# Binding an exposed strand edge on a DICT domain

An exposed β-strand offers a binder backbone hydrogen bonds, but water can satisfy the same groups. A binder must therefore pair with the strand while also suiting the aromatic, aliphatic and charged side chains around it. Here the target is a DICT domain-containing protein from Haloplanus aerogenes, and a 69-residue minibinder meets it with a strand and a helix. All structures and binding effects described here are computed, not measured.

Target sequence: MISRYIEQLAWQHESGRLRSSFQRLSRLDDERGTRDVYRTLGETDLNVHVYGVPDWLPPKTFPGVIHAGYHGEFRSSWFVVFHSEAADARTAALVAERVDTNEWEALWTFDDERVRAVNRYIERSL

Starting binder: HNETFPIRIIQDEDDDEVTVKLSVTKLSEFGDDITISVTLKYPKDDLSFDDIAFDVLYNEAYELIKKLQ

Modelled complex:
Amino acid sequence: MISRYIEQLAWQHESGRLRSSFQRLSRLDDERGTRDVYRTLGETDLNVHVYGVPDWLPPKTFPGVIHAGYHGEFRSSWFVVFHSEAADARTAALVAERVDTNEWEALWTFDDERVRAVNRYIERSL
Amino acid sequence: HNETFPIRIIQDEDDDEVTVKLSVTKLSEFGDDITISVTLKYPKDDLSFDDIAFDVLYNEAYELIKKLQ
Repeated sequence: MISRYIEQLAWQHESGRLRSSFQRLSRLDDERGTRDVYRTLGETDLNVHVYGVPDWLPPKTFPGVIHAGYHGEFRSSWFVVFHSEAADARTAALVAERVDTNEWEALWTFDDERVRAVNRYIERSL
Repeated sequence: HNETFPIRIIQDEDDDEVTVKLSVTKLSEFGDDITISVTLKYPKDDLSFDDIAFDVLYNEAYELIKKLQ
């Protein structure tokens, strides 16, 4: 939990939208605590959206929206994005894309306008 | 306040190790950007880079961001 700062922000706020990619959905069943983290997030009022290649599917009881696909963006993108309309919320986004075999370019931002723009891009494209 | 941090990740491998260079830049309102970097090394046998790097690099990027704030 603490090792994932943006999920921690979302959990502390308890409402808003969290979008998180895993490249492969089986990462949600990881015993290193990811499963428990997302179960705990599901007990809040957060709108949780998860993304990945469907090498495994969460159970029907999963408390979020599952976005599964085989497009290259599912394999080459990595993101964690939290946004809330509440005035007291600190929003944040981490977005990364593979730009070469051995290279990623990424952006970490607390800028509300950039976080909103990232959300719009994800909604349109994935 | 509305801080934004470009990040660059470069991975290199030899026979025994994966080397990851992580660079984080603080964009400045006054045009004086600051970049700091860390180089991390992992045994090749222990690294499925796509899986391990995201978990590890997420935390390392946050540690560098804390140093820039």

Each step makes one change to the template, the best design so far. A change is carried forward only if it outperforms that template.

## The paired strand

Step 1 makes T4->S in the binder strand, where threonine hydrogen-bonds to target T109 and rests against L107, T109 and R114. The variant ranks about level with the template. Serine keeps the bond and the contact with T109, suggesting that the methyl group adds little.

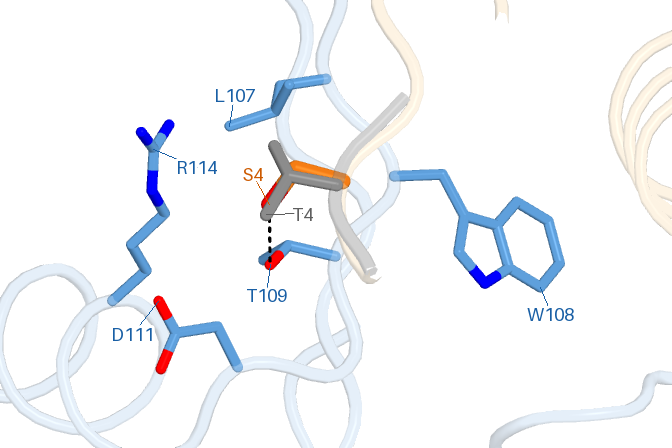
T4->S beside target L107, T109 and R114, with the old side chain gray, the new one orange and target residues blue. In every panel, a dashed line is a polar contact in that particular model; only those that persist from model to model count as bonds in the text.

Step 2, Q11->V, replaces a glutamine that lies against target N102 and pairs with its backbone. The ranking hardly moves. Valine gives up the packing but preserves the backbone bond, which may be what matters in this pose.

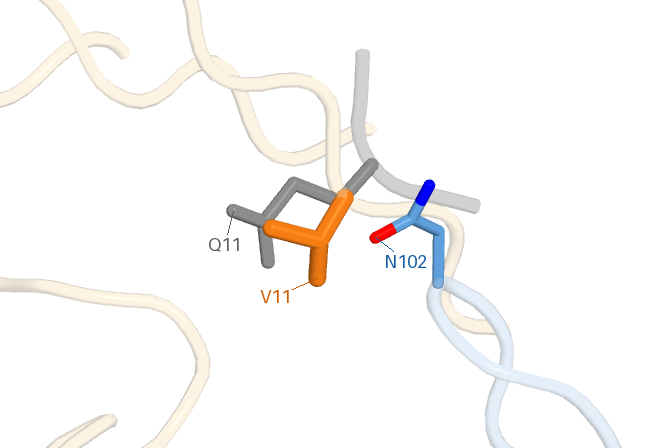
Q11->V beside target N102.

## The aromatic contacts

In step 3, Y62->V removes a ring on the binder helix that sits against target Y5 and W108. The variant ranks far lower, and no reliable bound arrangement is predicted. Valine probably cannot reach those rings, and its β-branching suits a helix poorly.

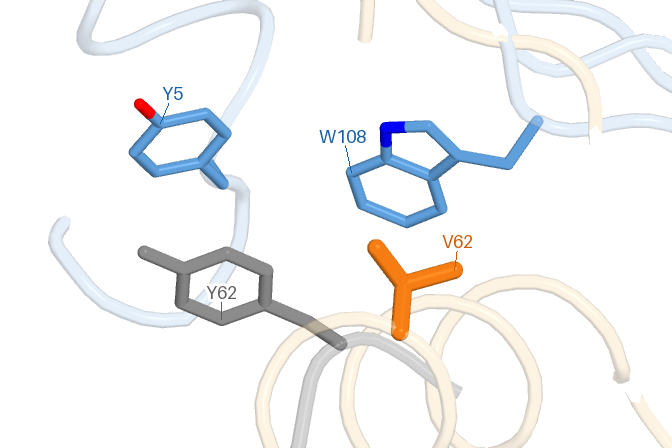
Y62->V laid onto the template's pose, with target Y5 and W108.

Step 4, F54->Y, adds a hydroxyl to a binder ring touching target Q23 and W78. It performs much like the template. Tyrosine stays against W78 and hydrogen-bonds to target R4, a gain perhaps offset by the cost of removing water from both groups.

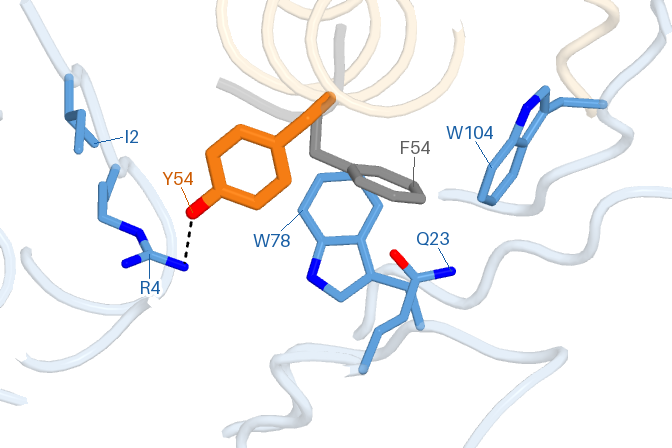
F54->Y with target R4, Q23 and W78.

Step 5 makes F5->V, where the binder pairs with the backbone of target W108 and lays its ring against F110. This variant underperforms in silico. The backbone bond survives, so the lost F110 contact is a likely cause, though binder P6 also loses its contact with target L107.

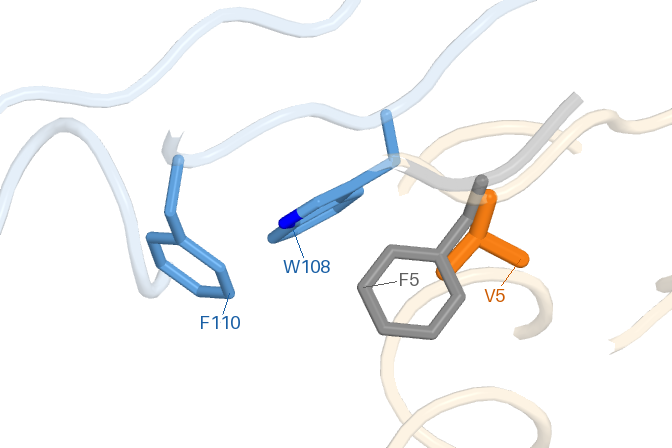
F5->V with target W108 and F110.

Step 6 is Y58->E. The binder tyrosine lies among target R4, I6, W78, V80, L94 and W108, hydrogen-bonding to E7 and the I6 backbone. The variant ranks higher and becomes the template.

Glutamate keeps the I6 bond and much of the packing, although it sits near the like charge of target E7. Elsewhere, binder E3 and N59 gain hydrogen bonds to target T109 and S3, respectively, and binder D55 meets target R4. The benefit may come from these adjustments, since the glutamate's own contacts do not explain it.

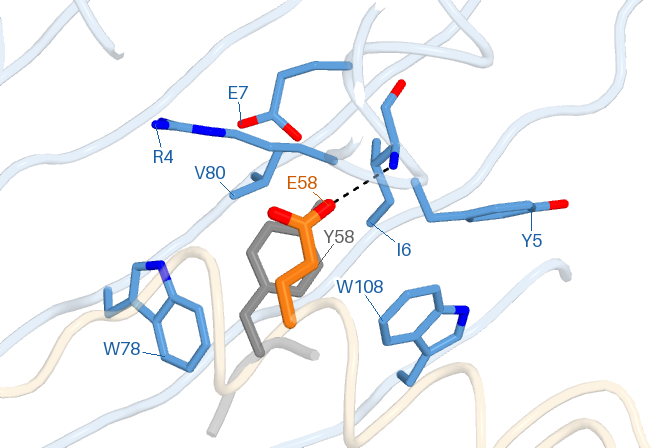
Y58->E among target I6, E7, W78 and W108.

## Along the strand and the helix

Step 7, P6->A, alters a strand proline resting on target L107. The result ranks below the template, which now carries E58. Alanine only grazes target A106 and L107. Proline's ring probably supplies both nonpolar contact and a useful restraint on the backbone.

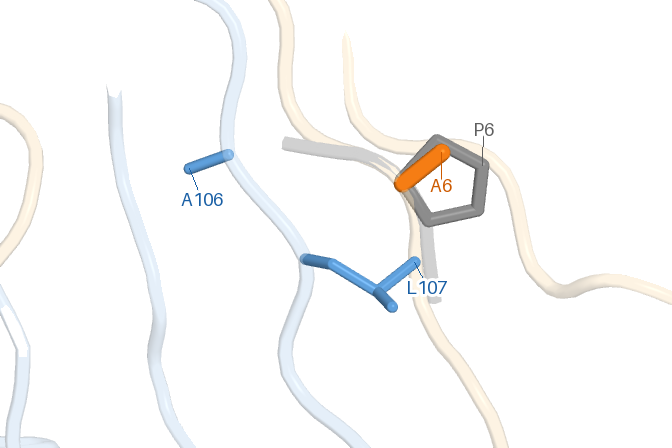
P6->A beside target A106 and L107.

In step 8, D51->G removes a helix aspartate that forms a salt bridge with target R24. The two designs rank about equally. Glycine makes no lasting target contact, so the bridge appears dispensable, though new packing by binder I52 and Y62 may compensate.

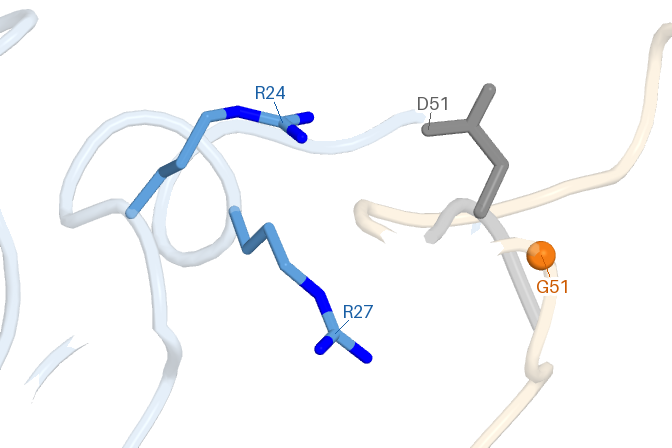
D51->G near target R24 and R27.

Step 9, A61->I, enlarges a small helix residue touching target W108. The variant underperforms in silico. Isoleucine meets target I2 instead, while binder F5 loses target F110 and binder D55 loses its salt bridge to target R32. The extra bulk may disturb how the helix sits.

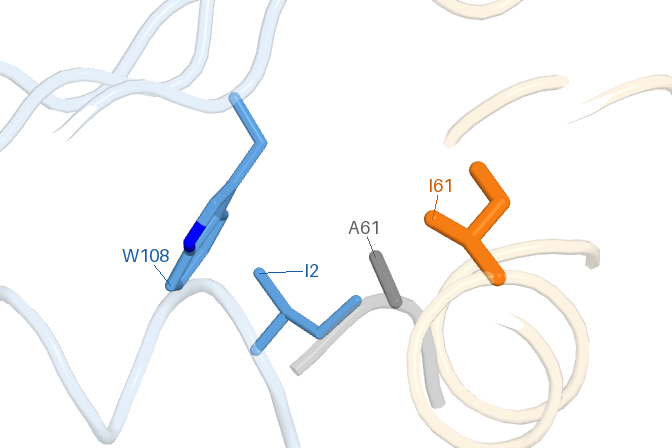
A61->I with target I2 and W108.

Step 10 makes V56->Y at a helix position that only brushes target R32. The ranking is essentially unchanged. Tyrosine makes the same glancing contact, suggesting that this position lies too far toward the rim for size to matter.

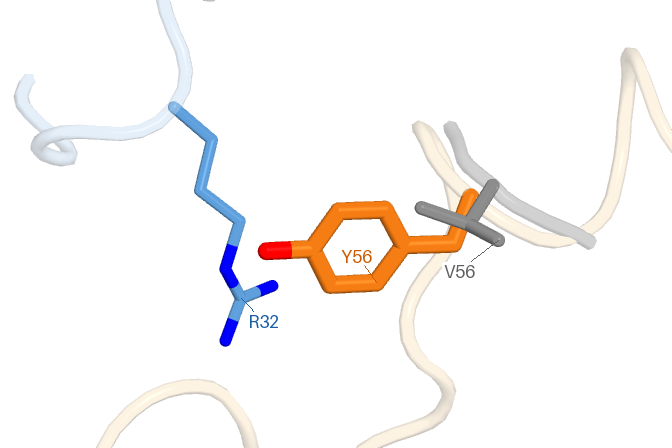
V56->Y near target R32.

## The surface around target W78 and A106

Step 11, F54->T, removes a binder ring that in this template touches target Q23, R27, W78 and W104. The variant roughly ties with the template. Of those partners threonine keeps only W78, so a large ring seems unnecessary here.

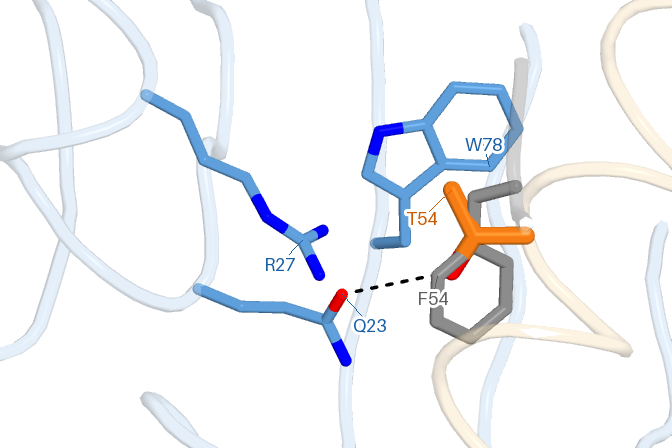
F54->T with target Q23, R27 and W78, the old binder laid onto the new pose.

Step 12 makes I7->F. The binder isoleucine pairs with the backbone of target A106 and fits against A106 and W108. Phenylalanine ranks lower. It keeps the backbone bond but now touches target L94, A106 and L107, while binder F5, D51 and D55 lose contacts. Accommodating the ring probably compromises the fit elsewhere.

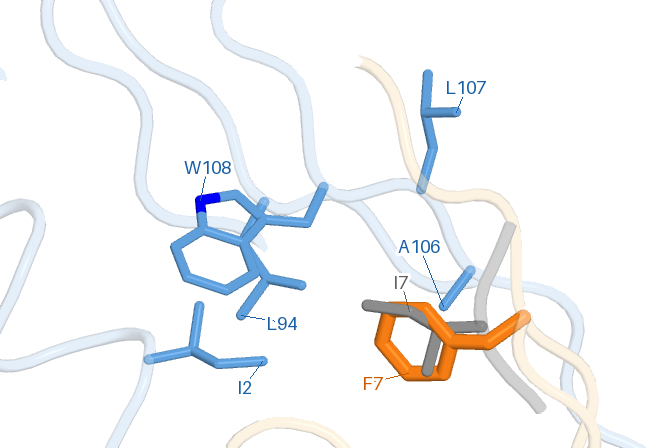
I7->F among target L94, A106, L107 and W108.

Step 13, I7->S, puts a small polar group in place of the same isoleucine, against target A106 and W108. It underperforms in silico by a wide margin, and its placement on the target cannot be predicted with confidence. Together, the two substitutions suggest a need for a nonpolar side chain of moderate size.

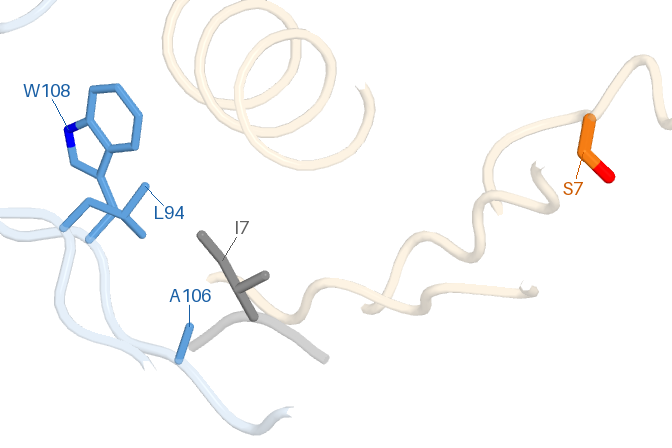
I7->S laid onto the template's pose, with target L94, A106 and W108.

## The strand's flanks and the helix face

Step 14 applies Q11->V to the template carrying E58, where glutamine again touches target N102 and pairs with its backbone. The variant outperforms the template in silico and replaces it. Valine keeps the pairing, adds a backbone hydrogen bond to N102 and reaches target W104.

The whole pose shifts: binder D50 now hydrogen-bonds to target W104, and binder E58 engages target M1, I2 and S3. Valine suits strands, but that alone cannot be the reason, because the same change is neutral in step 2. Its benefit appears to depend on E58, which may permit the new pose.

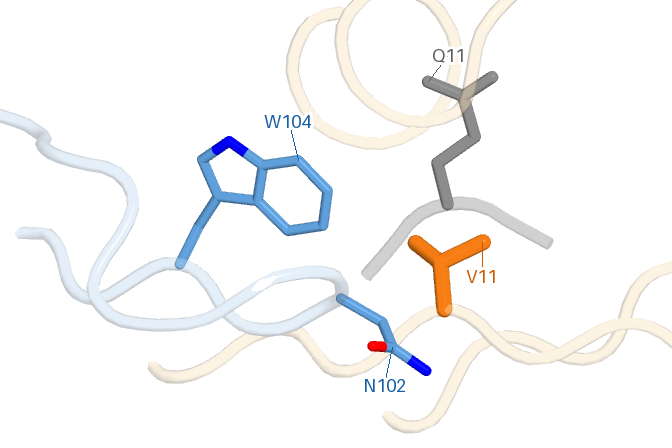
Q11->V with target N102 and W104.

Step 15, E3->P, alters a binder loop residue whose backbone bonds to that of target F110. The variant ranks lower. Proline retains the bond and adds packing against F110, but binder E58 loses its contact with target M1 and its hydrogen bonds to I2. A stiffer loop may thus carry a cost elsewhere in the interface.

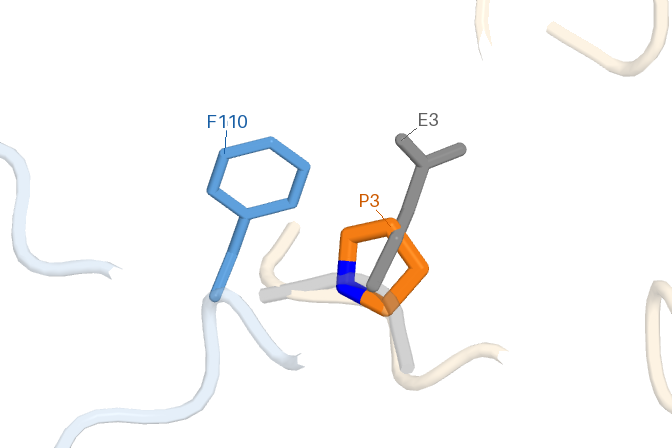
E3->P beside target F110.

Step 16 makes F54->M, where the binder ring now rests only on target W78. Neither design clearly outranks the other. Methionine touches target W78 and R27. Every side chain tried here keeps the W78 contact, which may explain the position's tolerance.

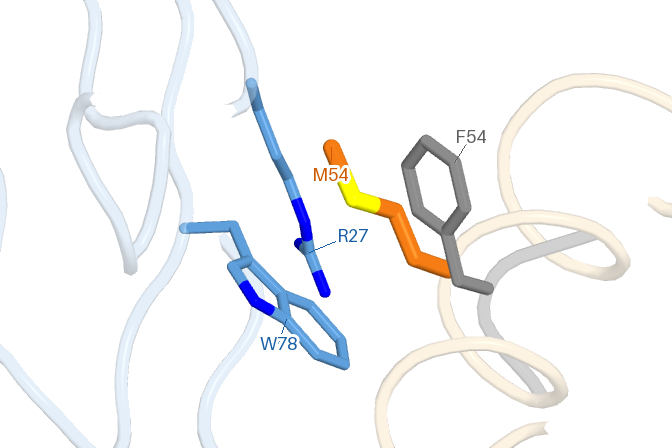
F54->M with target R27 and W78.

## The whole interface

The best design is the template from step 14, carrying Y58->E and Q11->V. It ranks far higher than the starting binder, and its interface is predicted with confidence.

Final binder: HNETFPIRIIVDEDDDEVTVKLSVTKLSEFGDDITISVTLKYPKDDLSFDDIAFDVLENEAYELIKKLQ

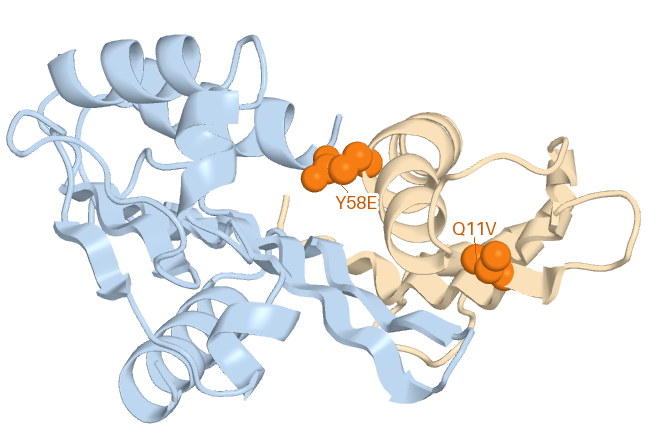
The final complex, with the target pale blue, the binder pale orange and the side chains changed by Y58->E and Q11->V as orange spheres.

The predictions favor a binder whose backbone at positions 3, 5, 7, 9 and 11 pairs with target F110, W108, A106, W104 and N102. Along that stretch they favor an aromatic ring at 5 for target F110, proline at 6 for L107, and a medium-sized aliphatic residue at 7 for A106. On the helix they favor a large aromatic at 62 against target Y5 and W108, and a small residue at 61. Glutamate at 58, bonding to the target's N-terminal backbone, ranks best together with valine at 11 against target W104.

Binder positions 4, 51, 54 and 56 tolerate the substitutions tried. The predictions argue against trading the rings at 5 or 62 for valine, replacing the proline at 6 with alanine, making 7 bulky or small and polar, enlarging 61, or placing proline at 3.